Designing a nanobody against a Fis family response regulator

A phenylalanine on a helix marks the site, meeting residues from all three binding loops (CDRs) of the starting nanobody. It belongs to the target, a Fis family DNA-binding response regulator from Cyclobacteriaceae. All structures and binding outcomes here are computed predictions, not assay results.

The target sequence is MKNNVILVVDDELEIRALLTRFLARKGYEVISAGTLSEGRKLVDQKHPNLIFLDVNLPDGNGIKELKKWSSEFDWLQVIMMSAFDHQEARDEAFDSGAMYFLSKPFNLAKLEQVIQKKITKNN

The starting binder is QVQLVESGGGLVQPGGSLRLSCVASGFTVSDYVINWFRQAPGKEREFVAGVSGIQDYIYYADSVKGRFTVSRDDAKNTVYLQMNSLKPEDTGVYYCKRNPKNGSPLLWGQGTQVTVSS

Backbone model:
Amino acid sequence: MKNNVILVVDDELEIRALLTRFLARKGYEVISAGTLSEGRKLVDQKHPNLIFLDVNLPDGNGIKELKKWSSEFDWLQVIMMSAFDHQEARDEAFDSGAMYFLSKPFNLAKLEQVIQKKITKNN
Amino acid sequence: QVQLVESGGGLVQPGGSLRLSCVASGFTVSDYVINWFRQAPGKEREFVAGVSGIQDYIYYADSVKGRFTVSRDDAKNTVYLQMNSLKPEDTGVYYCKRNPKNGSPLLWGQGTQVTVSS
């Protein structure tokens, strides 16, 4: 699946705004959600190429949802975002289907590094 | 065209060692997360160990920590699973799996049998 749509799922408006501004400048269409339920609807409707997915959301655990989404969508590329960067959270994210684990807080320099590792570029 | 192929399985006594190989074709392993899973008879596949090439991060299930080691040889486009101090409960078919990236879907290998028996 090839498209220019990136989904950000995070209940913090500041995080959604930061990622939207950064990614839009890179030429991506950015859509966002504040809950897992809203995020799932956008996955179904827009088939985003990449999701930035927070671990802790008002309606559940992002890693548990990732595991379900990965089994349903074998093409779905996910970056997990977490304020809790400890071994168990990181390990669970990767074994559930994530391709990258991004620790909060992060700044624009970190986001540049993430993009430069060919995570979002179509090949 | 795009595939993962496991090898190196076999029959070994408890306490023995084996090295499994997961050779990738059609893509570069260092660009992906590659996981090892295993499936014992009558059981579901369970996570064993994995590596993120992107973040240079290696991780293990609790049941294999200290006994198994994951490594990568980028020149051979291969991920290895070194299994030491093998136990009968390590018996099963071992699969490697590639996590999705950039429209490249999830990919499983065909598996290699490991049997630990005295």

Numbering is sequential along each chain, not by an antibody scheme, and the phenylalanine is target F94. Every change is made in the binder, on the running best, which is initially the starting design.

The first mutant is Y57E/N99E. In CDR2, Y57 rests against target R90 and F94 and hydrogen-bonds to D91; in CDR3, N99 bonds to the target backbone at F94 and A98. If we introduce both changes, predicted binding is far looser. No reliable complex emerges, perhaps because glutamate supplies neither an aromatic face nor a side-chain hydrogen-bond donor.

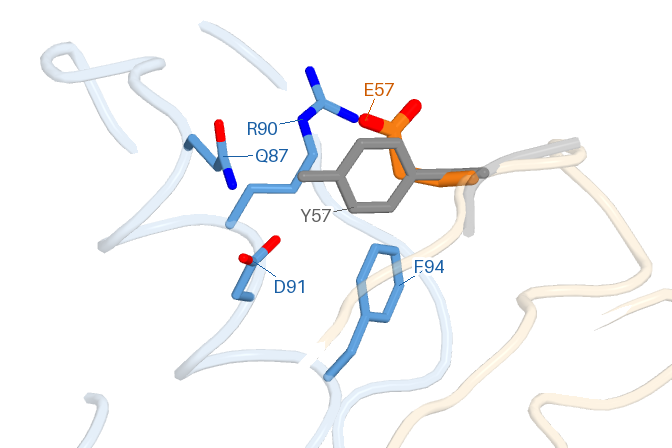
Y57E is overlaid on the earlier pose near target R90, D91 and F94, with the old side chain gray, the new one orange and target residues blue. Throughout, dashed lines are the polar contacts of just the one model drawn; the text follows the consensus of the predictions, so the two can differ.

L106A shortens a CDR3 leucine that lies against target D74 and pairs with its backbone. Compared with the running best, its modelled binding is judged far worse. Its placement is uncertain, and since alanine could still make the backbone bond, the leucine's bulk probably matters.

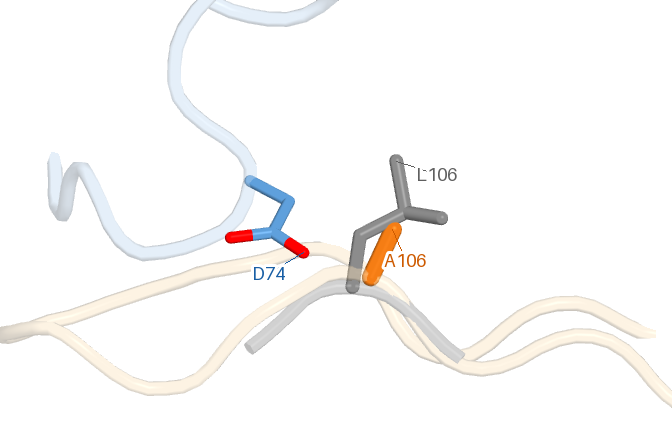
L106A is overlaid on the earlier pose beside target D74.

S52N enlarges a CDR2 serine that touches target F94. Once it is made, the predicted interaction is severely undermined. The binder finds no convincing position, suggesting that there is little spare room beside the ring.

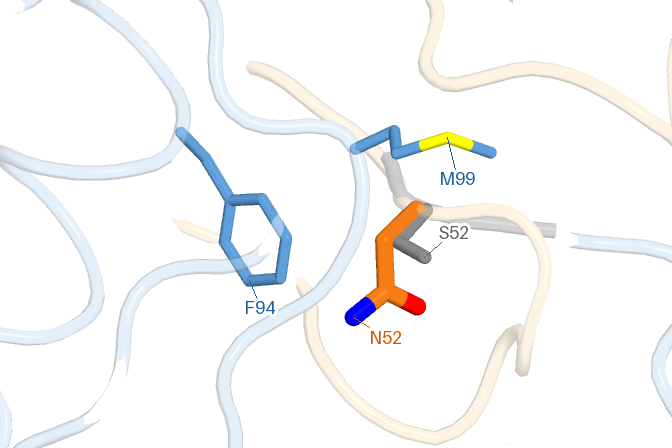
S52N is overlaid on the earlier pose near target F94 and M99.

Y59H/L106K replaces a CDR2 tyrosine lying against target D91 and F94, along with the leucine beside target D74. The binder is now expected to bind less readily. H59 hydrogen-bonds to target D95 and K106 forms a salt bridge with target D74, but binder positions 59 and 52 both lose touch with F94. The new polar contacts may not repay the lost packing.

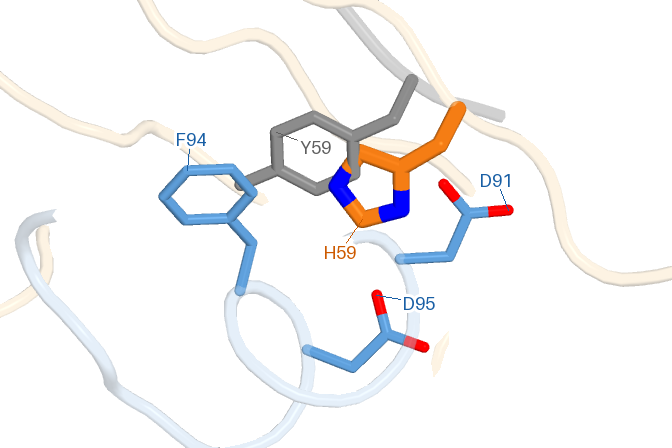
Y59H is shown with target D91, F94 and D95.

S52N/L106R alters the serine at target F94 and the leucine at target D74. In the prediction, the pair seems to hurt binding badly. No dependable structure results, but S52N alone does the same, so the arginine cannot be judged.

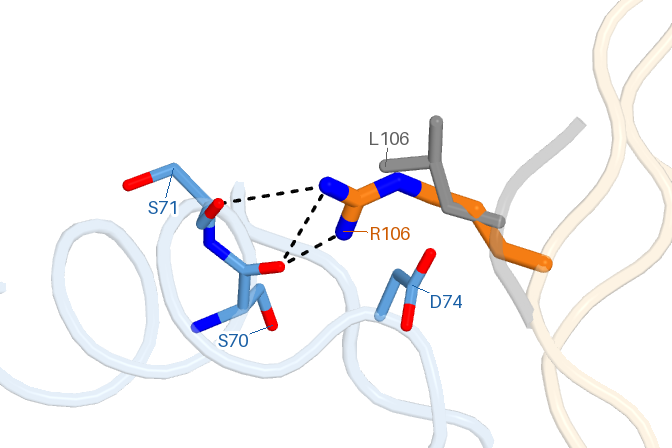
L106R is shown with target S70, S71 and D74.

Q55Y replaces a CDR2 glutamine that touches target Y100 and F101 and hydrogen-bonds to the latter's backbone. If we introduce it, we see much looser computed binding. The complex is poorly defined; a rigid ring probably cannot reproduce the amide's bond to the strand.

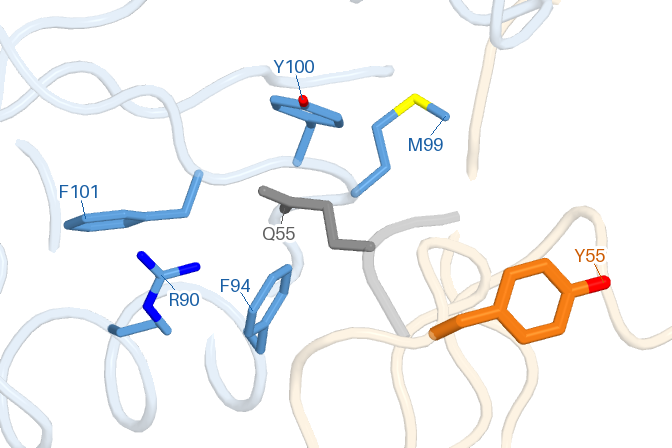
Q55Y is overlaid on the earlier pose near target Y100 and F101.

Y59K/N102D changes the tyrosine at target D91 and F94 and a CDR3 asparagine that bonds to target Q77 and K121. Against the running best, its predicted binding is rated far worse. There are no trustworthy contacts to inspect, and either the missing ring or the new charges could be responsible.

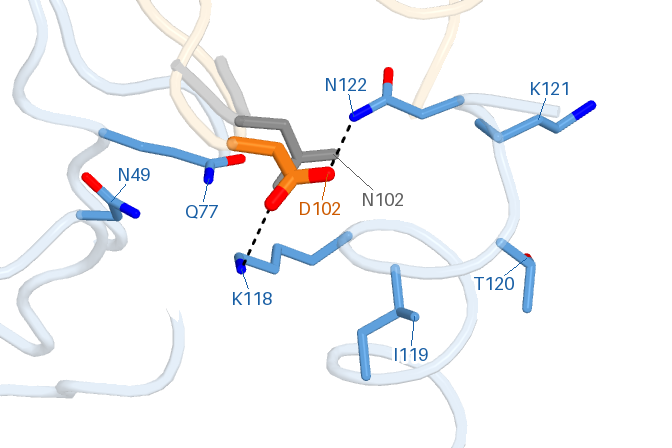
N102D is shown with target Q77, K118 and K121.

Q55E puts an acid in place of the amide that bonds to the backbone of target F101. With this change, the modelled interaction is greatly weakened. No clear binding mode remains, possibly because glutamate cannot donate a hydrogen bond to that backbone.

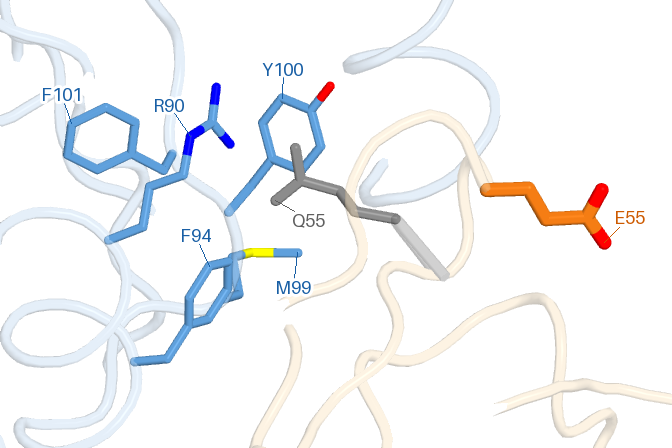
Q55E is shown with target R90, Y100 and F101.

Y57T/G103I replaces the tyrosine at target R90, D91 and F94, and a CDR3 glycine with no lasting target contact. The binder is now predicted to bind far less readily. Its position is unresolved; threonine may cover too little of the helix, or isoleucine may strain the loop.

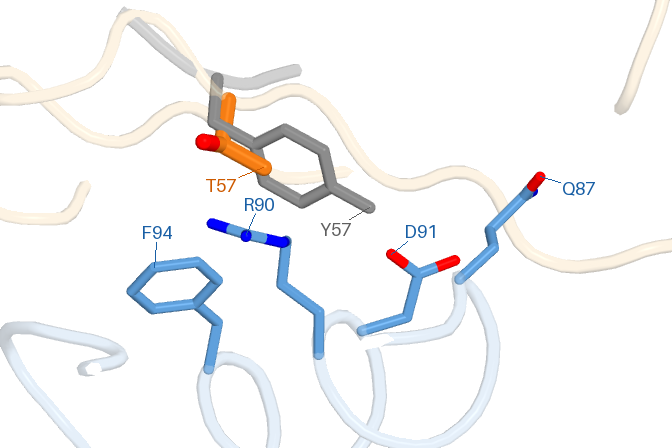
Y57T is overlaid on the earlier pose near target R90, D91 and F94.

Q55E/K101Q changes the glutamine at target Y100 and F101 together with a CDR3 lysine resting on target M99. The combination seems to help predicted binding, and it becomes the running best. E55 forms salt bridges with target R90 and K110, Q101 still touches target M99, and binder P100 and G103 gain contact with target Q77. Since Q55E alone fares badly, K101Q accounts for the rescue, perhaps by removing a long, positive side chain near the target's lysine-rich end.

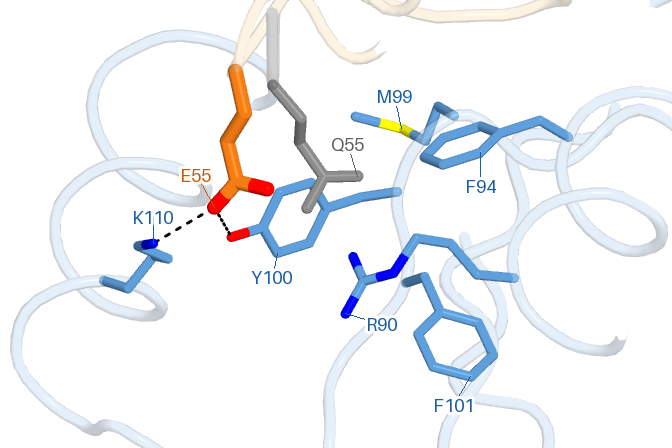
Q55E is shown with target R90, Y100 and K110.

I54L/Y59I alters a CDR2 isoleucine, here against target Y100 and K118, and the tyrosine at target D91 and F94. If we introduce the pair, far looser binding is predicted. No credible complex forms, which suggests that shape matters as well as hydrophobicity, although neither change is isolated.

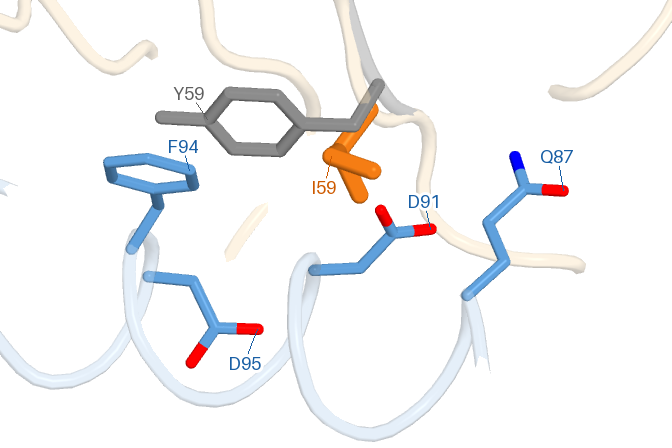
Y59I is overlaid on the earlier pose near target D91, F94 and D95.

D31E/Q101G lengthens a CDR1 aspartate that bonds to target K118 and K121, and removes the side chain touching target M99. Its computed binding is judged better than that of the running best, and both changes are carried forward. E31 keeps only the salt bridge to target K121, while G101 just grazes target Q77 and M99. These contacts do not explain the gain, though glycine may let CDR3 settle more easily.

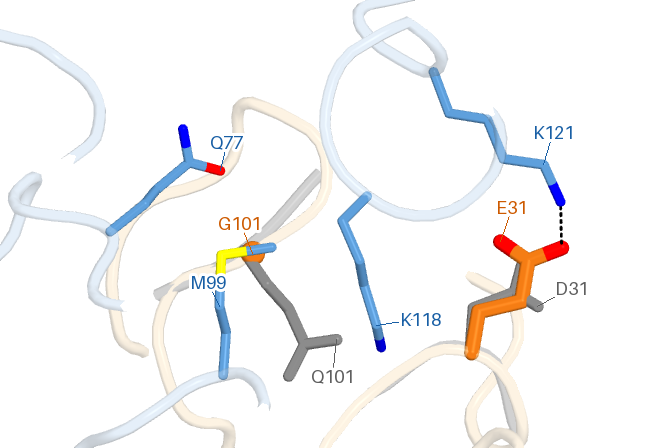
D31E/Q101G is shown with target Q77, M99, K118 and K121.

N99Q/N102W replaces the asparagine bonded to target F94 and A98 and the one now bonded to target Q77 and K118. Once both changes are made, the predicted interaction is sharply undermined. W102 reaches a largely hydrophobic patch including target Y28, L50 and I115, but Q99 shifts its bond to target G97, and binder N35 loses its bond to the F94 backbone. The added packing may come at the expense of more valuable hydrogen bonds.

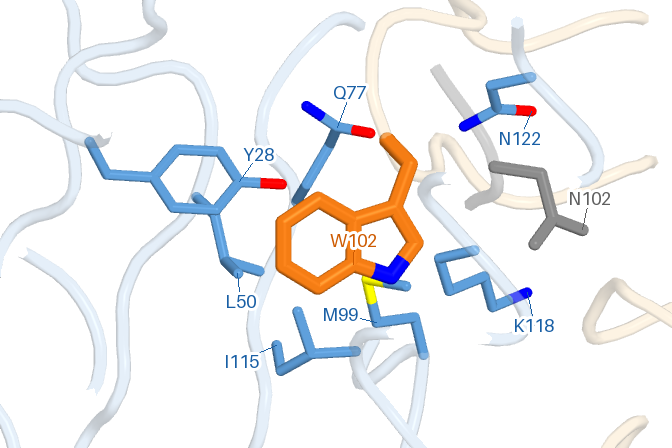
N102W is shown with target Y28, L50, Q77, I115 and K118.

E55Q restores glutamine where the glutamate pairs with target R90 and hydrogen-bonds to Y100. The binder is now expected to bind more readily, and this mutant becomes the running best. Q55 regains the bond to the backbone of target F101, while the salt bridges from binder positions 55 and 31 disappear. As with Q55E alone, the neutral amide appears to suit this strand better than the acid.

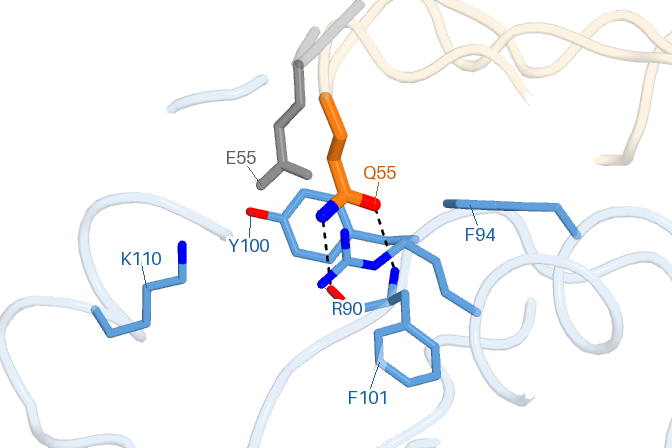
E55Q is shown with target R90, Y100 and F101.

G101W/N102G adds bulk where glycine skims target Q77 and M99, and trims the asparagine whose backbone bonds to Q77. The pair seems to hurt modelled binding greatly. W101 lies against target Q77, I79, M99 and K118, and G102 keeps the backbone bond, but binder P105 leaves target W75. The contacts hardly explain so large a loss; either change might disturb the loop.

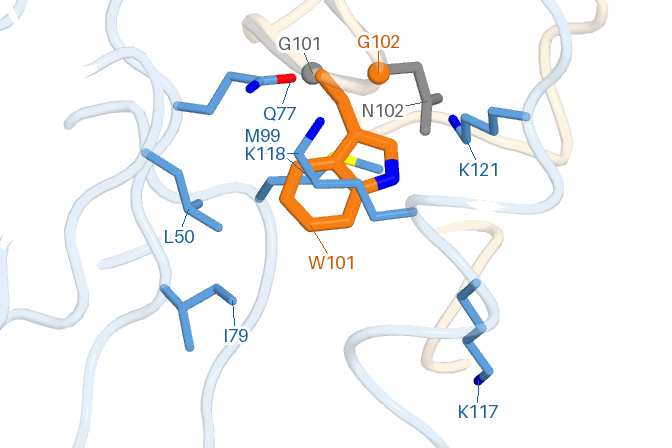
G101W/N102G is shown with target Q77, I79, M99 and K118.

The best design overall is the one produced by E55Q. It differs from the start only by D31E/K101G and is predicted to bind far better, with a confidently modelled interface.

Its sequence is QVQLVESGGGLVQPGGSLRLSCVASGFTVSEYVINWFRQAPGKEREFVAGVSGIQDYIYYADSVKGRFTVSRDDAKNTVYLQMNSLKPEDTGVYYCKRNPGNGSPLLWGQGTQVTVSS

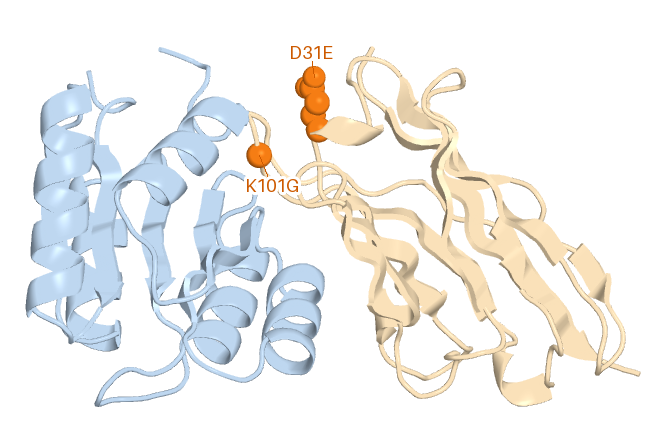
The final complex is shown with the target pale blue, the binder pale orange and the side chains that differ from the start as orange spheres.

The predictions favor a binder that surrounds target F94 with V33, a small serine at 52 and tyrosines at 57 and 59, although the tyrosines are changed only in paired mutants. They favor neutral amides at binder positions 35, 55 and 99, which hydrogen-bond to the target backbone. In CDR3, they favor a compact, uncharged residue at 101, backbone bonds from 102 and 103 to target Q77, and leucine at 106 against target D74; the separate value of binder E31 is unknown. They disfavor crowding F94, stripping away the rings beside it, and trading backbone hydrogen bonds for salt bridges or hydrophobic bulk.